# Editing a minibinder against a MarR family regulator

The target is a MarR family transcriptional regulator from Paenibacillus.

Target sequence: MGTEKELFAERFRSALQNLKKKMTHDFANQFNHGLTTPQFYILFMIRENGTCKVTALAEQMGVKPSAISVMIDKMVNQGYVIRLADTSDRRVVLLQITEAGLLVVKEFEQQSNEMIGKYFDKLSVDEIESMIKTFEKMNGTI

Starting minibinder, 63 residues: SSVEEILRSLFEKYEEVKKRAGGNPVLEDIAFLLKVVILLIAHVSGDPRIQRTTLFRLMILDQ

Co-folded model of the target and the binder:
């Protein structure tokens, strides 16, 4: 025989599993313009810093310079990145994001924000406050 | 600052749990709850840079 408390436990478990299923599906289906995760990493880093050294990216990603060069060649061919020579040291190769690359990153961010908004824009300040106060009550803070 | 410190700590735990999960349903659920908390904190921060960085880091770690 189910009790009121057993019904709450089942509702909690079901709600958690349904949320997990929906969010996992949404994250897996996120638009990426045919870019791999390492390619998005490169684009994002260039955007955040304005330019990036090829050697710095290779070090941060833990890959050989030759592997970075192959990914950069593809992104240059796709029109997302260009190569520049450092004016002070011509042996240094800098990477700069193009307008097309910026659009790809911005579209990804917009889609991600819309996806997150599906879940979190529904939450009022009062609902968030209630969640916090519930934990505070349990630990004796209030 | 304080939000960034909280998120740094939560991301460290998220990465640790994801590494150990290996298809374990309990650990996968714990990782998911950490992810929801991370997203909630980034959302309520109202800081576009934190939100952007959070989404990027989750994309990397979820691969």
């Amino acid at each position: 025989m189910g009790t009121e408390k057993e019904l709450f436990a089942e509702r909690f478990r079901s709600a958690l599993q349904n949320l997990k299923k929906k969010m996992t599906h949404d994250f897996a289906n996120q638009f990426n313009h045919g870019l791999t995760t390492p390619q998005f990493y490169i684009l994002f880093m260039i955007r955040e810093n304005g330019t990036c050294k090829v050697t710095a990216l290779a070090e941060q990603m833990g890959v050989k310079p030759s592997a970075i060069s192959v990914m950069i060649d593809k992104m240059v061919n796709q029109g997302y990145v260009i190569r520049l020579a450092d004016t002070s040291d011509r042996r240094v190769v800098l990477l700069q994001i193009t307008e097309a690359g910026l659009l790809v990153v911005k579209e990804f961010e917009q889609q991600s924000n819309e996806m997150i908004g599906k879940y979190f824009d529904k939450l009022s300040v009062d609902e968030i406050e209630s969640m916090i106060k519930t934990f505070e009550k349990m630990n004796g803070t209030i | 600052s304080s939000v960034e410190e909280i998120l740094r700590s939560l991301f460290e735990k998220y990465e640790e749990v994801k590494k150990r999960a290996g298809g374990n349903p309990v650990l996968e659920d714990i990782a998911f709850l950490l992810k929801v908390v991370i997203l909630l904190i980034a959302h309520v921060s109202g800081d576009p840079r934190i939100q952007r960085t959070t989404l990027f880091r989750l994309m990397i770690l979820d691969q």

The site is largely helical and hydrophobic. The binder's second helix initially lay against target L16, M23, F27 and F120, and its third against target F40, Y41, F44 and I116. Charged target residues, including K20, E48 and E109, offered polar partners.

All structures and binding changes here were computed, not measured. Each candidate was made from, and compared with, the best design so far, called the template. Edited positions always belong to the binder.

## 1. D29->K + L39->M + L40->Y + H43->W

This candidate was predicted to bind far more loosely, and had no reliable pose. D29 had hydrogen-bonded to target Q17 and formed a salt bridge with target K20, which lysine might repel. Larger rings at 40 and 43 may also have crowded target F120.

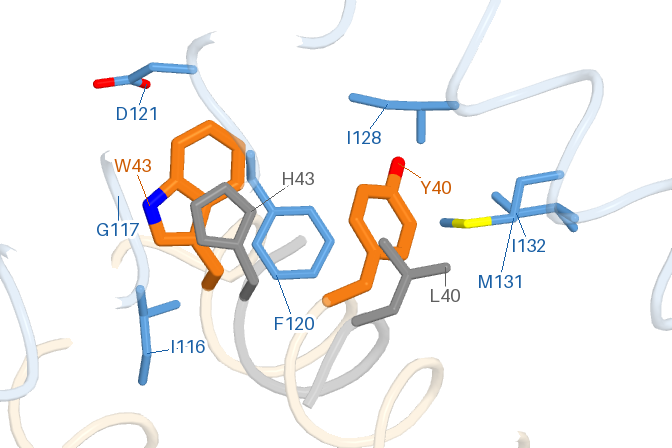
H43->W and L40->Y near target F120 and I128, with old side chains gray, new ones orange and target residues blue. Throughout, dashed lines are the polar contacts of just the one model drawn; the text follows the consensus of the predictions, so the two can differ.

## 2. F32->I + K35->L

The binding prediction was a large loss, with placement uncertain. F32 had rested against target L16, L19, K20 and M23, whereas K35 only grazed target F27. Isoleucine plausibly covered less of the ring's broad patch, though neither edit was tested alone.

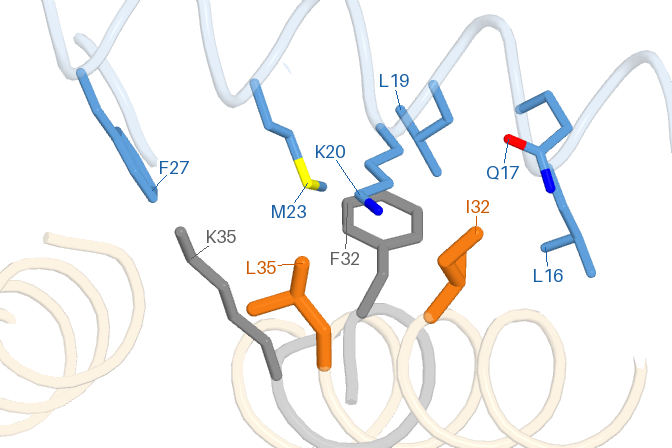
F32->I and K35->L beside target L16, M23 and F27.

## 3. D29->E + L39->F + R52->F + F56->Q

Edited this way, the binder was expected to bind much less strongly. No dependable pose emerged to explain why. L39 had nestled among target F27, I116 and F120, where a ring might not fit, and glutamine offered target Y41 and F44 a more polar partner than F56.

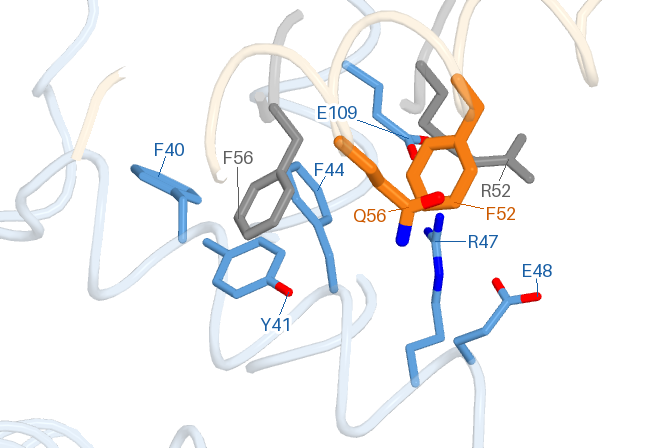
R52->F and F56->Q near target Y41, F44 and E109.

## 4. V36->I + H43->R

With these edits, the binder appeared in the model to bind about as tightly. I36 reached target L19 and M23 as well as F120. R43 exchanged contact with target F120 for a hydrogen bond to N113 and a salt bridge with D121. These additions brought no net benefit, and the template stayed.

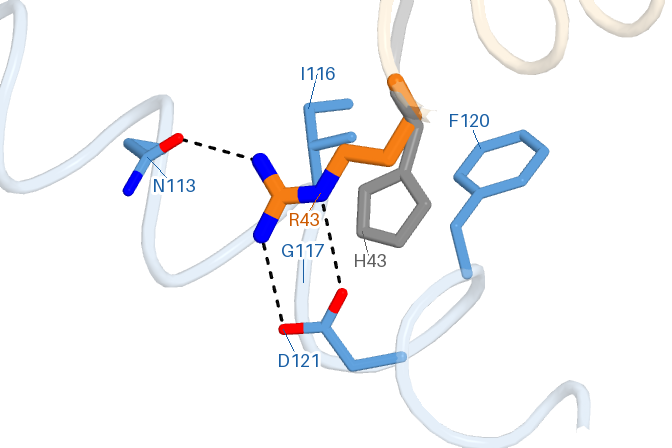
H43->R among target N113, F120 and D121.

## 5. D29->L + F32->Y + L55->I + F56->I

These edits greatly hindered predicted binding. L29 lay against the target but gave up aspartate's hydrogen bond and salt bridge. Y32 lost target L19, I55 lost target S112, and I56 lost target F44. Contacts thinned on both helices, so no single edit could be blamed.

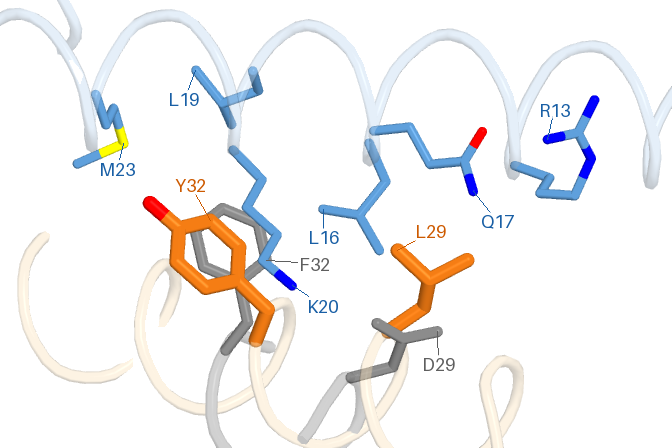
F32->Y and D29->L beside target L16, Q17 and K20.

## 6. F32->M + L33->M + L40->F + L55->G

The computed effect was to weaken binding sharply, leaving no trustworthy pose. Glycine removed a side chain that had met target S112 and I116, and tends to destabilize helices. Losing the ring at 32, or adding one at 40 beside target F120 and I128, may have contributed.

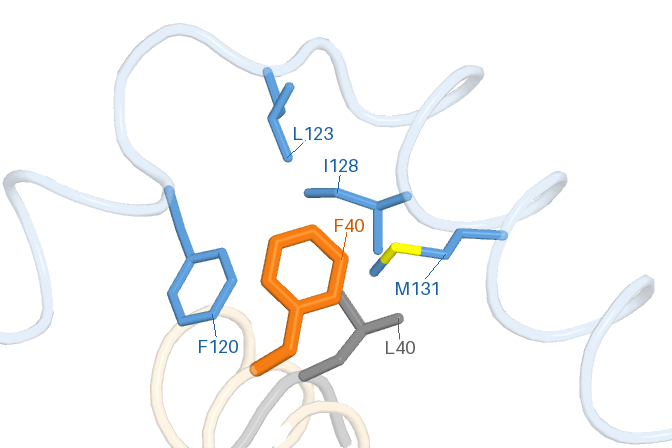
L40->F near target F120, I128 and M131.

## 7. D29->Y + R52->N

This candidate was predicted to bind much like the template. Y29 replaced polar bonds with packing against target L16, Q17 and K20. N52 lost the salt bridges to target E48 and E109, but hydrogen-bonded to E109 and no longer put positive charge near target R47. Neither original charge seemed indispensable.

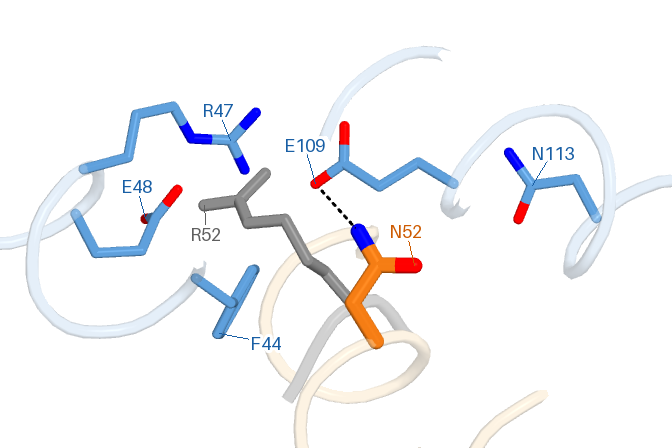
R52->N near target F44, R47, E48 and E109.

## 8. E28->M + L33->R

The modelled verdict on binding was a steep loss, without a credible pose. E28 had only brushed target K20, while L33 had leaned on target L16. Removing a negative charge and adding a positive one may have been unfavorable near that lysine.

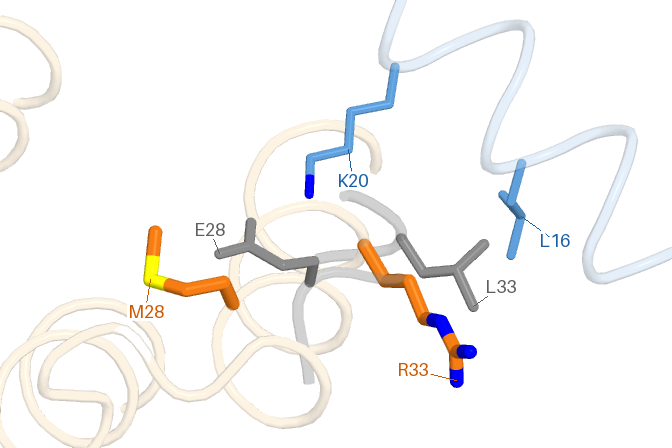
L33->R and E28->M beside target L16 and K20.

## 9. E28->W + F32->P + M59->G + I60->V

So edited, the binder was expected to bind far less strongly, and could not be placed reliably. Proline removed the F32 ring and probably disrupted its helix. Glycine also removed the methionine that had reached target F40 and F108.

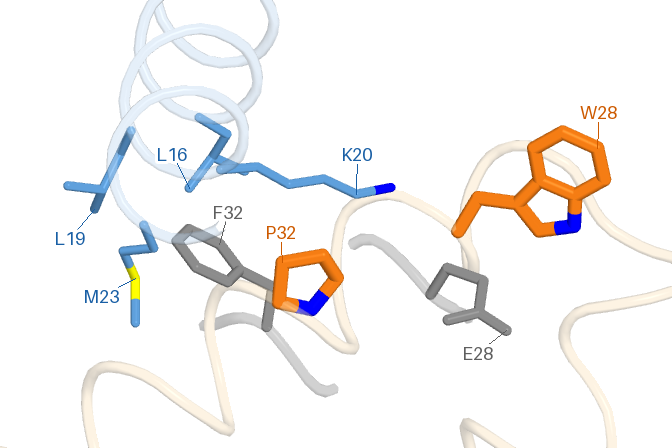
F32->P and E28->W near target L16, K20 and M23.

## 10. L33->F + R52->A

In the prediction, this binder appeared to hold about as tightly. F33 lost leucine's contact with target L16 and found no lasting replacement. A52 still touched target E109 but formed no salt bridges, again suggesting that arginine contributed little overall.

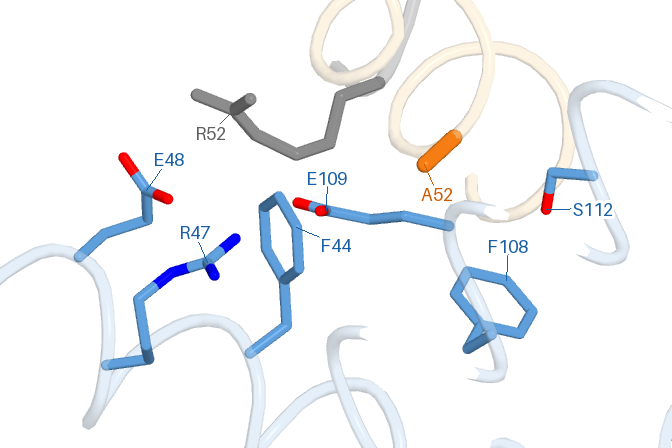
R52->A near target F44, E48 and E109.

## 11. L39->V + L40->V + H43->I + I60->M

These edits severely hindered computed binding, and the pose was unresolved. L39, L40 and H43 had all touched target F120. Valines reach less far than leucines, and three beta-branched residues close together may have weakened the helix.

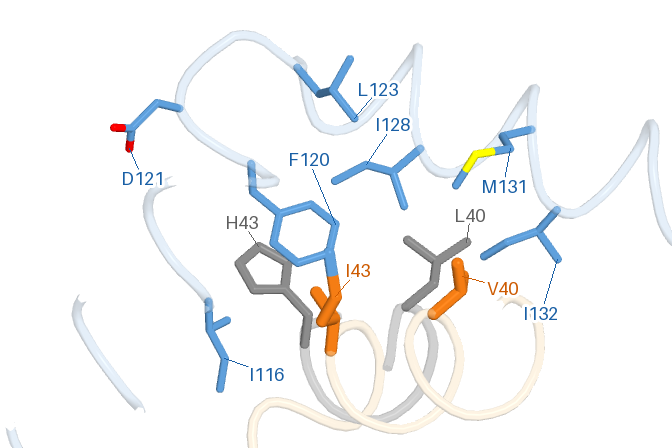
L40->V and H43->I around target F120 and I128.

## 12. L33->I + Q63->L

This pair left predicted binding about as it was. I33 kept target L16 and added F12. At the binder's tail, L63 settled against target T37, P38 and Y41, where glutamine had only skimmed T37. Extra packing at the edges did not displace the template.

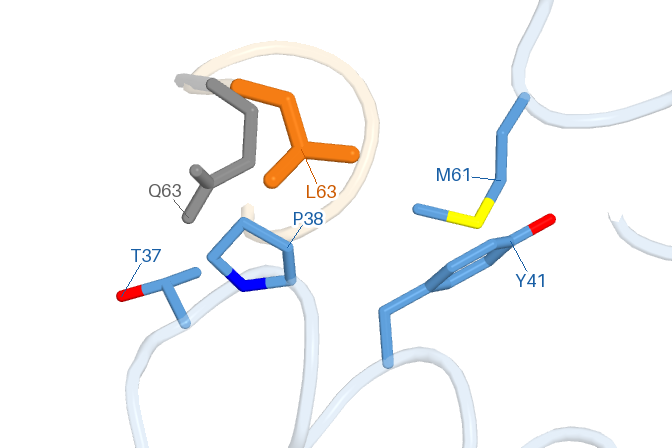
Q63->L near target T37, P38 and Y41, with the old binder laid onto the new pose.

## 13. L39->I + L40->E + R52->Q + D62->E

This candidate was predicted to bind much more loosely, with no convincing pose. Position 52 had already tolerated substitutions, and D62 had no stable target contact. Suspicion therefore fell on positions 39 and 40, especially the charge introduced beside hydrophobic target F120 and I128.

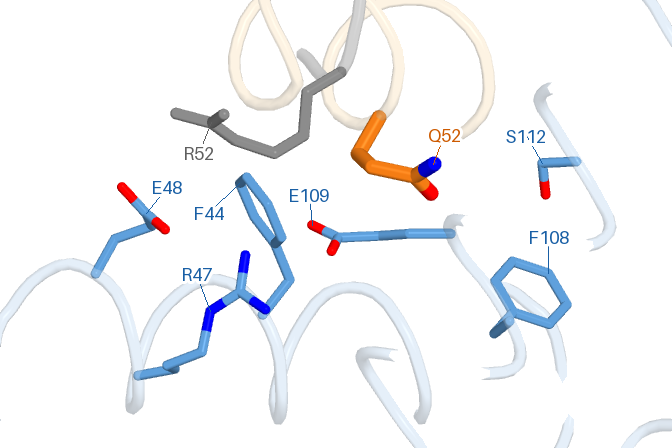
R52->Q near target F44, E48 and E109.

## 14. L33->A + Q51->R + R57->K + I60->A

The binding prediction was essentially no change. A33 still met target L16, and A60 kept target Y41 while losing T37. R51 merely grazed target N113, and position 57 stayed off the interface. Bulk at 33 and 60 seemed dispensable, and the starting design remained the template.

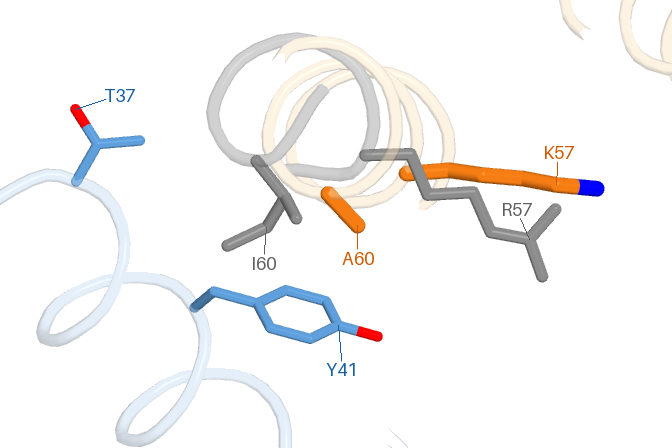
I60->A and R57->K, shown with target T37 and Y41.

## 15. H43->Y + R52->Y + F56->Y + Q63->T

With this set, the binder was expected to bind more strongly. Y43 kept target F120, added I116 and hydrogen-bonded to D121. Y52 lay against target F44 and hydrogen-bonded to E109. Y56 exchanged target Y41 for F40 and F108 while keeping F44, and T63 stayed marginal.

Tyrosine offers both a ring and a hydroxyl, which plausibly suits hydrophobic patches bordered by acidic residues. No edit was isolated, and all four entered the new template.

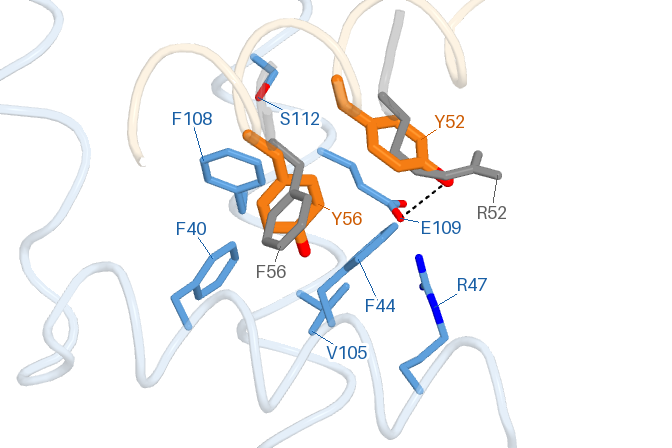
R52->Y and F56->Y among target F40, F44, F108 and E109.

## 16. L55->I + Y56->M

With this pair, the binder appeared in the model to bind more tightly. I55 exchanged target I116 for F108 while keeping F27, S112 and M115. M56 retained target F40, F44 and F108 and regained Y41, perhaps because flexible methionine fits well between rings.

L55->I had also been part of the large predicted loss in candidate 5, so its value may depend on its neighbors. Both edits were carried forward.

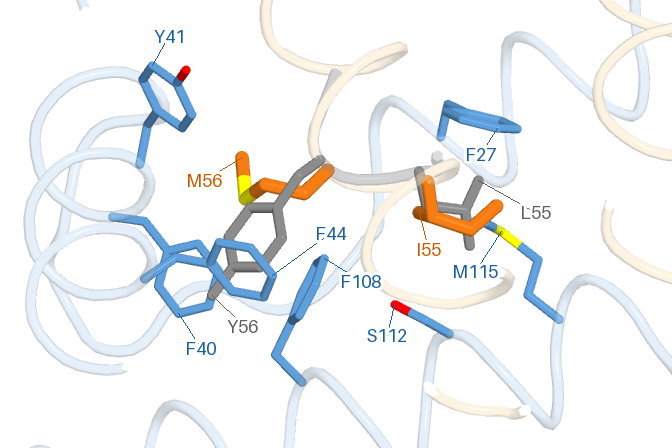
Y56->M and L55->I among target F27, Y41, F44 and F108.

## 17. D29->Q + L39->Y + A42->V + P48->N

These edits strongly hindered predicted binding. Q29 lost the bonds to target Q17 and K20 without the packing that Y29 had supplied. V42 lost a faint contact with target I116, and N48 met target N113. Y39 kept leucine's partners, but binder V36 and L58 slipped off target M23 and F27, respectively, possibly through crowding. The template was retained.

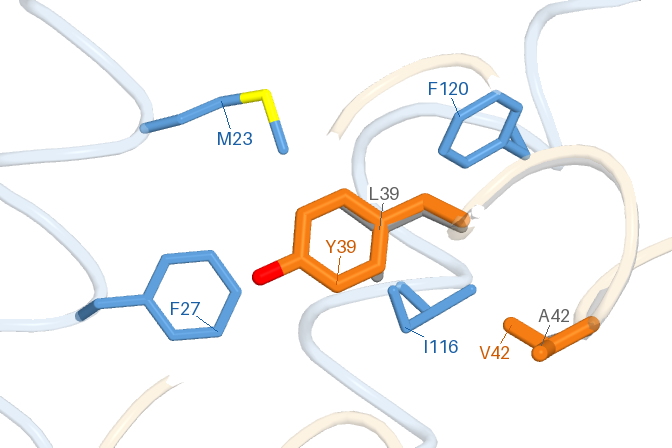
L39->Y and A42->V near target M23, F27, I116 and F120.

## What the predictions favor

Candidate 16 was the best design, carrying H43->Y + R52->Y + L55->I + F56->M + Q63->T relative to the start. It was predicted to bind far better than the starting design, with a confidently modelled interface.

Final sequence: SSVEEILRSLFEKYEEVKKRAGGNPVLEDIAFLLKVVILLIAYVSGDPRIQYTTIMRLMILDT

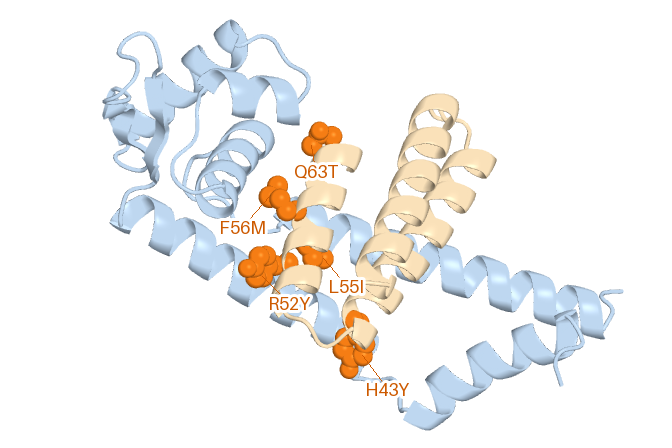
The final complex, with the target pale blue, the binder pale orange and side chains that differ from the start as orange spheres.

The predictions favor a hydrophobic interface built from both helices. On the second helix, that means F32 against target L19, K20 and M23, with L39 and L40 against target F120. Every candidate that changed one of these three fared far worse, though always with other edits present. On the third helix, I55, M56 and M59 supply aliphatic packing around target F27, F40, F44 and F108.

At the polar borders, the predictions favor tyrosines at 43 and 52, which pack while hydrogen-bonding to target D121 and E109. Position 29 accepts aspartate paired with target K20, or tyrosine packed against it, while 33, 60 and 63 allow some variety. They argue against proline or glycine in the contacting helices, charge against hydrophobic patches, and resizing the leucines beside target F120.